Side-chain swaps in a nanobody designed against adenosylcobinamide kinase

The starting design is a 117-residue nanobody modelled with all three CDR loops against a bacterial adenosylcobinamide kinase. All structures and outcomes here are computed predictions of the interface, not measurements.

Target: MIFIIGGENQGKLEYLFNISRFKKEDVVDCLNVDGLKAEEILMSNKPVIYNFNNLIKELLVVYDDEEKVKENIKKMIKENRKAVIISNEIGYGIVPIDKFERRYRELTGRICCEIAKESKEVHRVICGIGTIIKGEEND

Starting design: QLQLVESGGGLVQAGGSMRLSCAASGSISRYYVGWHRQAPGKQRELVAAIWHEWLDYDDSVKGRFTISRDNTKNTVYLQMNSLKVEDTAVYYCARTDDTPGTVYDYWGQGTQVTVSS

The predicted pose of the binder on its target:
Amino acid sequence: MIFIIGGENQGKLEYLFNISRFKKEDVVDCLNVDGLKAEEILMSNKPVIYNFNNLIKELLVVYDDEEKVKENIKKMIKENRKAVIISNEIGYGIVPIDKFERRYRELTGRICCEIAKESKEVHRVICGIGTIIKGEEND
Amino acid sequence: QLQLVESGGGLVQAGGSMRLSCAASGSISRYYVGWHRQAPGKQRELVAAIWHEWLDYDDSVKGRFTISRDNTKNTVYLQMNSLKVEDTAVYYCARTDDTPGTVYDYWGQGTQVTVSS
Repeated sequence: MIFIIGGENQGKLEYLFNISRFKKEDVVDCLNVDGLKAEEILMSNKPVIYNFNNLIKELLVVYDDEEKVKENIKKMIKENRKAVIISNEIGYGIVPIDKFERRYRELTGRICCEIAKESKEVHRVICGIGTIIKGEEND
Repeated sequence: QLQLVESGGGLVQAGGSMRLSCAASGSISRYYVGWHRQAPGKQRELVAAIWHEWLDYDDSVKGRFTISRDNTKNTVYLQMNSLKVEDTAVYYCARTDDTPGTVYDYWGQGTQVTVSS
């Protein structure tokens, strides 16, 4: 499993395409997924899962239960070990007033820690430049 | 400077098998590595590639060629089965550079594969 993180609009997907030669058809984009499609993505076998933070958000809407979201994501991770997961970093900035947004922020942070633990490599992308923060650097 | 050295080429009869090796002077474990070939008078074309657990093949070689990797030896292999005269080419190993804005790959010097009828 490969995990790619960075701020919104930092060029994470283009970075992956440059290092892997994956194409747009290899990607499931979670940006505009509703609750019904969120469960379908849990069973997806596409090699690249993009905007993964939005999948977490929509699963929280569907289940309204952080533990159930975590359980289902852990199952997907174990069943799709070769996936590339791309997520926005969230939780840097003003704490949201909305209760649901606070739950989403905290849940996303905890899930991303689990994905990073299960990943062979973690890349952080800033302004289109990737740095390996977990795994082997260049020789 | 990363160095790539191809070996295992030679003369083989049609229907035969051959295994190419690409030995790297450095790590290949996290990089996109591809086998390319160039027939006389033609442009260089991708044959097979590997990135982590992901494999890609040109349609003309699917089911006949297999790419694999041994990270402990920093070596990528191309197993070629059911060889055809059309597979005759110089075969090159290449690795991507993950530096942003670079389209340049590291290339080996090539190994000749000749398939006789």

Numbering is sequential along each chain and follows no antibody scheme. In the binder's CDR2, W51 sits among target I2, L16, I19, S20, F22 and V84 and hydrogen-bonds to the I19 backbone, with binder H52, E53 and W54 alongside. CDR1 meets target S20 and R21 and residues toward the C-terminus. CDR3 reaches target I129, and its D105 forms a salt bridge with target R21. Every swap is in the binder and is made on the best design so far.

1. P100G replaces a CDR3 proline that rests against target I129. Introduce this swap and the result is a predicted decline in binding. The variant has no reliable placement on the target, possibly because glycine removes a nonpolar contact and loosens the loop. The starting design stays.

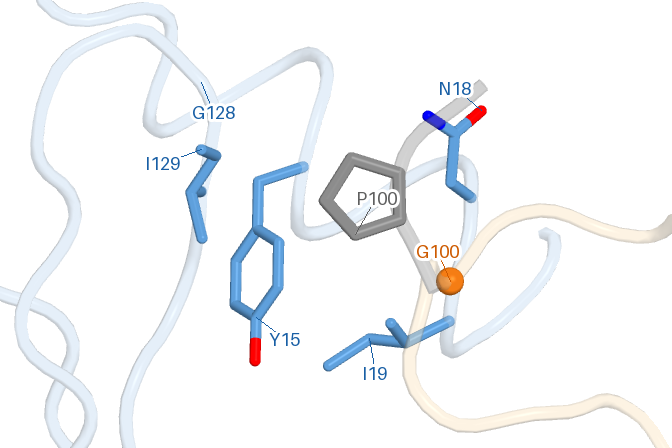
P100G laid onto the earlier pose near target Y15, I19 and I129, with the old side chain gray, the new one orange and target residues blue. Here and below, any dashes link polar atoms that lie close in one sampled model; the description keeps to bonds found in a majority of the models.

2. Y32L is paired with P100G, changing the CDR1 tyrosine that lies against target S20 and R21 as well as the proline on target I129. If these swaps go ahead, the starting design is expected to remain the better binder. The pose is again uncertain. Since P100G alone also loses ground, the trial says little about the leucine.

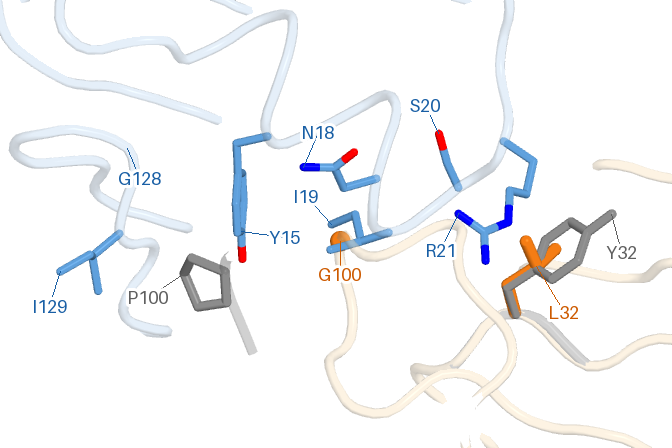
Y32L and P100G laid onto the earlier pose, with target S20, R21 and I129.

3. T96R accompanies P100G in CDR3, where the threonine only grazes target I19 and R21 and the proline meets target I129. This variant is predicted to bind more strongly than the starting design, and both swaps are carried forward. R96 lightly touches target N18 and S20, and G100 brushes I129. Binder D98 now lies against target I19, while the salt bridge from binder D105 to target R21 is lost. Comparison with trial 1 credits the arginine, at least alongside G100. Its own contacts are sparse, so it may act by repositioning the loop.

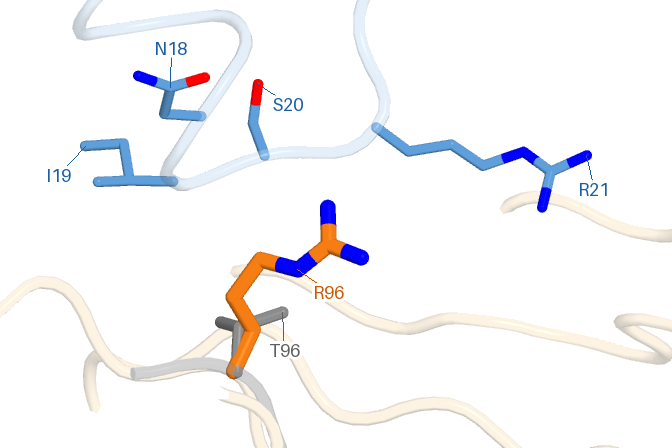
T96R beside target N18, I19, S20 and R21.

4. D98Y puts an aromatic ring in place of the CDR3 aspartate on target I19. In the modelled complex, the variant binds about as favorably as the best design so far, and D98 is retained. The tyrosine spreads over Y15, N18 and I19 of the target helix and hydrogen-bonds to the backbone of target G128. The contacts do not explain why this wider footprint brings no gain.

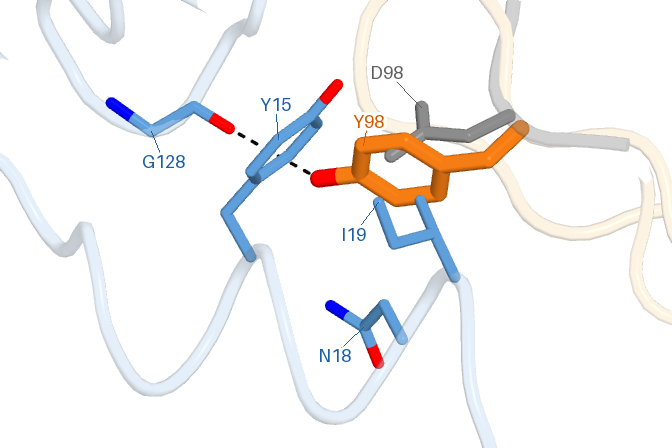
D98Y with target Y15, N18, I19 and G128.

5. R30F and G101A change a CDR1 arginine lying on target I132 and a CDR3 glycine that skims target I129. Predicted binding deteriorates sharply, and neither swap is kept. No dependable pose emerges. Phenylalanine may be a poor replacement for a positive charge near the target's acidic tail, or alanine may restrict a turn in CDR3, but the effects cannot be separated.

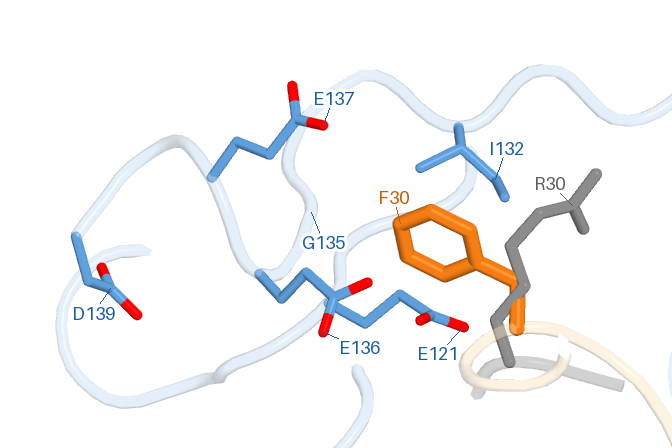
R30F with target E121, I132, E136 and D139.

6. R30K and R96Y replace the arginine on target I132 and the one in light contact with target N18 and S20. Introduce the pair and the result is a steep decline in computed binding, so both arginines stay. The variant cannot be placed with confidence. Lysine preserves the charge at position 30, which suggests that arginine's shape matters there, that tyrosine fits poorly at 96, or both.

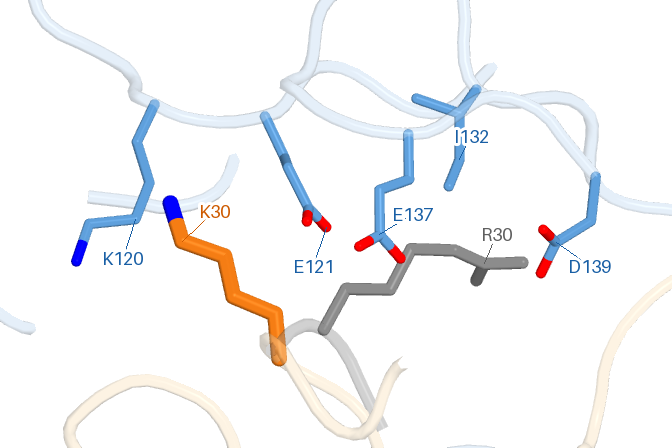
R30K laid onto the earlier pose, near target E121, I132 and D139.

7. W54M replaces the CDR2 tryptophan that lies against target F22, P47 and K82 and hydrogen-bonds to the K82 backbone. If this swap goes ahead, the best design so far is predicted to remain the better binder by a wide margin. The model finds no convincing pose. Methionine is hydrophobic but has neither the flat face nor the ring NH of tryptophan, so nonpolar character alone seems insufficient here.

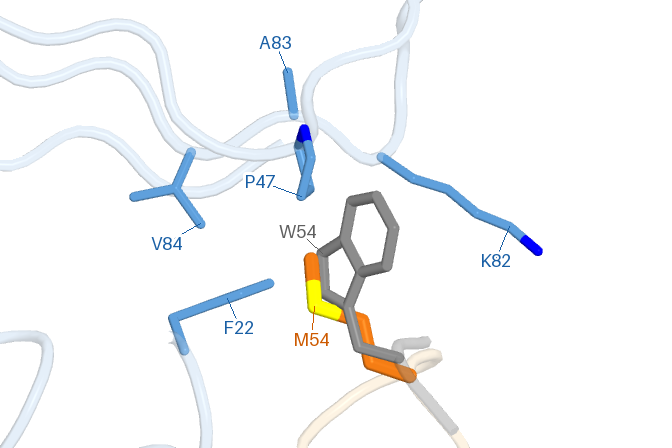
W54M with target F22, P47, K82 and V84.

8. E53Q neutralizes a CDR2 glutamate that touches target K82 and, in the best design so far, forms a salt bridge with target K120. The variant is expected to show much weaker binding and is set aside. Its position on the target is unresolved. Glutamine is nearly the same size as glutamate, which points to the negative charge as the useful feature near these lysines.

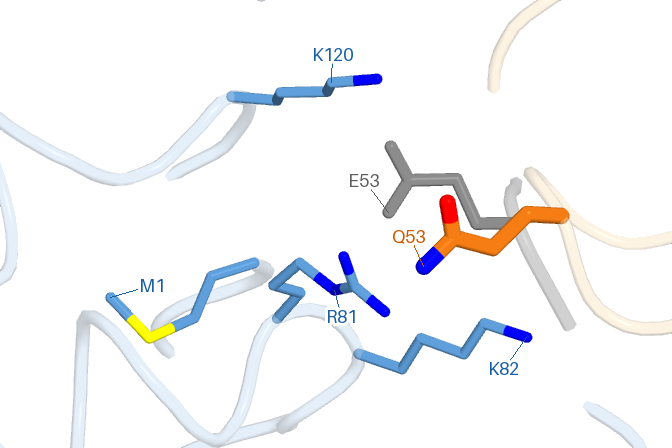
E53Q with target M1, R81, K82 and K120.

9. V103N exchanges a CDR3 valine resting on target N18 for a polar amide. In the modelled complex, the variant binds less favorably than the best design so far, and valine stays. The asparagine makes no consistent contact with the target. Although two amides could pair, this one probably favors solvent, giving up the valine's small contact.

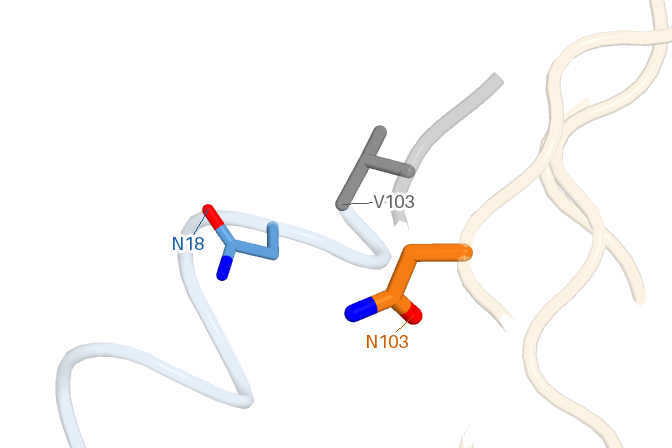
V103N with target N18.

10. R96K and G100P shorten the basic residue that grazes target N18 and S20 and restore proline where glycine brushes target I129. Computed binding deteriorates, so R96 and G100 remain. K96 hydrogen-bonds to the backbones of target N18 and S20, P100 rests on I129, and binder H52 gains a hydrogen bond to target K120. However, binder D98 and V103 lose their contacts with target I19 and N18, respectively. That hold on the helix may be worth more than the new bonds, though neither swap can be blamed individually.

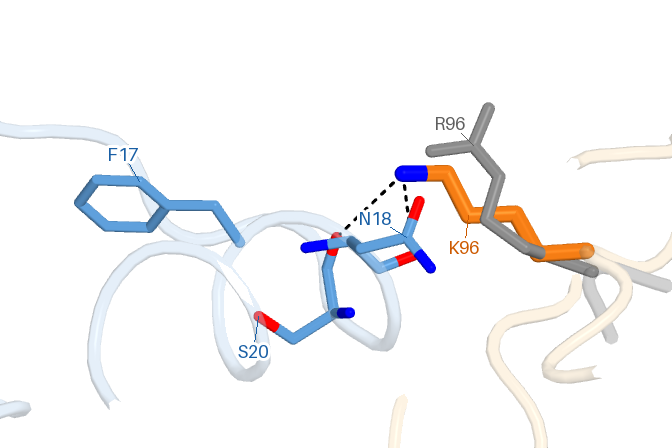
R96K with target F17, N18 and S20.

11. D56W enlarges a CDR2 residue that scarcely reaches target R21. Introduce this swap and the result is a predicted improvement in binding, so it is carried forward. W56 covers target S20, R21 and F22 and hydrogen-bonds to the R21 backbone, while binder Y32 gains contact with target I19. The indole likely uses loop surface that aspartate leaves open, offering a broad face to the arginine and phenylalanine.

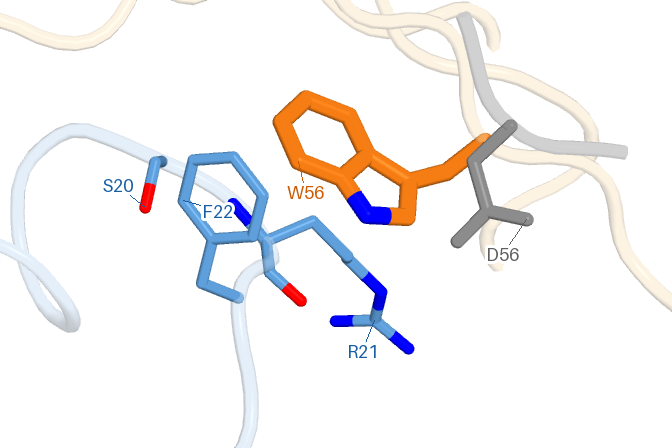
D56W with target S20, R21 and F22.

12. Y32L is now tried alone, replacing a tyrosine that contacts target I19, S20 and R21. If it goes ahead, the best design so far is predicted to be outperformed, and the variant takes its place. Leucine touches the same residues, so the contacts alone do not explain the gain. A smaller nonpolar side chain may fit more easily now that W56 shares this loop. Any benefit in trial 2 could have been masked by P100G or have required the later swaps.

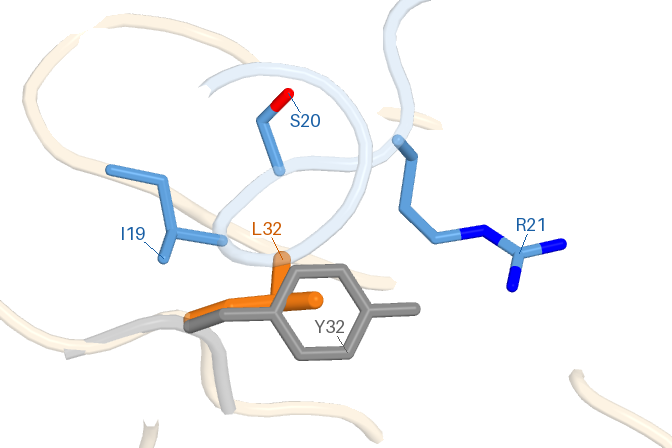
Y32L with target I19, S20 and R21.

13. H52E places an acid where the CDR2 histidine lies against target I2 and K120 and hydrogen-bonds to target E121. The variant is expected to bind far more weakly than the best design so far and is dropped. It yields no trustworthy pose. Despite the nearby lysine, glutamate would plausibly be repelled by E121 and sit poorly against the nonpolar I2.

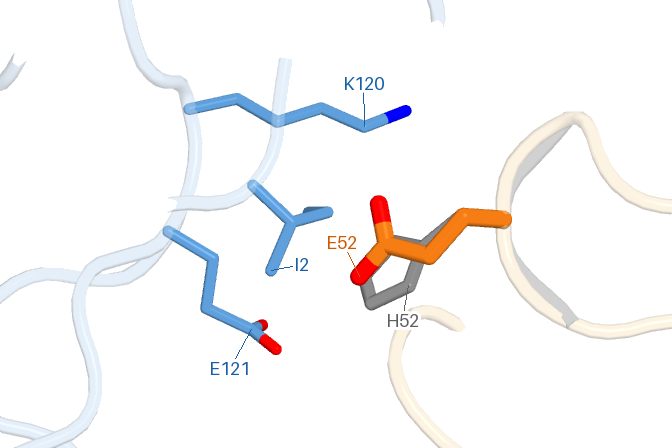
H52E laid onto the earlier pose, with target I2, K120 and E121.

14. L32E brings a negative charge to the CDR1 position resting on target I19, S20 and R21. In the modelled complex, the variant binds less favorably than the best design so far, and leucine stays. E32 keeps contact with target R21 and forms a salt bridge to it, and binder H52 settles against target E121. But E32 leaves I19 and S20, and the charge pair apparently does not repay that loss and the cost of shedding water.

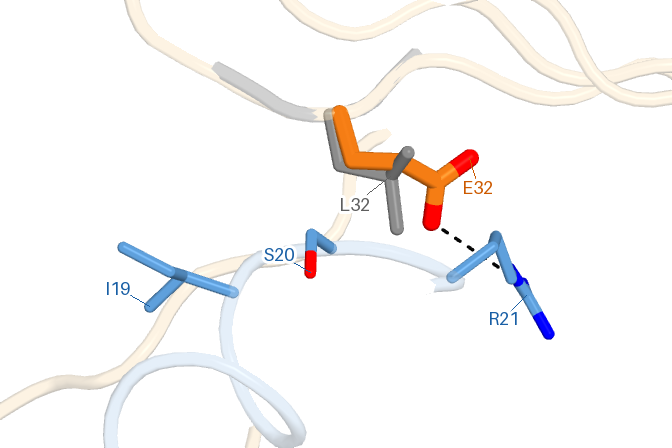
L32E with target I19, S20 and R21.

15. S27A removes the hydroxyl from a CDR1 serine that hydrogen-bonds to target D139. Predicted binding remains comparable, and the swap is not adopted. Alanine loses the bond and only brushes target N138. A bond to the last residue of the chain, probably exposed and mobile, seems to contribute little.

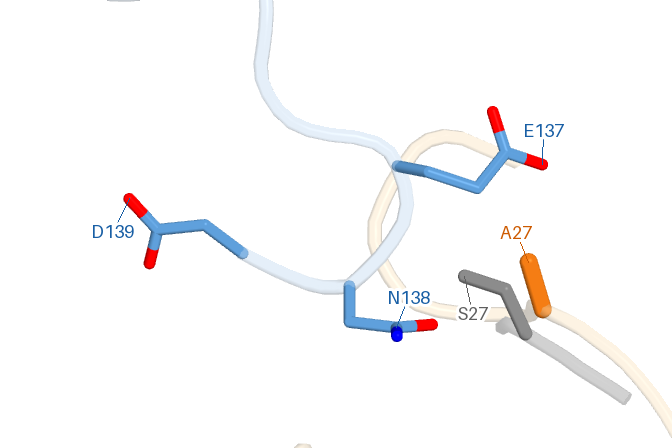
S27A with target E137, N138 and D139.

The best design overall is that of trial 12, carrying Y32L, D56W, T96R and P100G. It is predicted to bind far better than the starting design, and its interface is modelled with confidence.

Final design: QLQLVESGGGLVQAGGSMRLSCAASGSISRYLVGWHRQAPGKQRELVAAIWHEWLWYDDSVKGRFTISRDNTKNTVYLQMNSLKVEDTAVYYCARRDDTGGTVYDYWGQGTQVTVSS

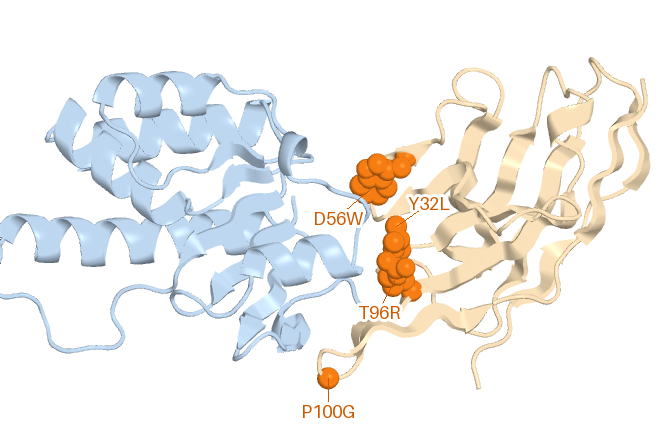
The final complex, with the target pale blue, the binder pale orange and the side chains that differ from the start as orange spheres.

The predictions favor a binder built around an aromatic CDR2. W51 sits in the target's hydrophobic patch, although no swap tests it, while W54 covers target F22, P47 and K82, and W56 lies along target R21 and F22. Between them, the models prefer histidine at binder position 52, near target E121, and a negative charge at 53, near the target's lysines. At binder position 32, a compact nonpolar leucine suits target I19 to R21.

In CDR3, the predictions favor R96 together with G100, and contact with the target helix through positions 98 and 103. Aspartate and tyrosine serve about equally at 98, and valine is preferred at 103. R96 ends up near the like-charged target R21, so its benefit may be indirect. Binder R30 is prudent to keep, though it is changed only in pairs, whereas position 27 tolerates alanine. The models disfavor acids at 32 or 52, glutamine at 53, methionine at 54 and asparagine at 103, and they do not reward new hydrogen bonds or salt bridges that come at the expense of contact with target N18 or I19.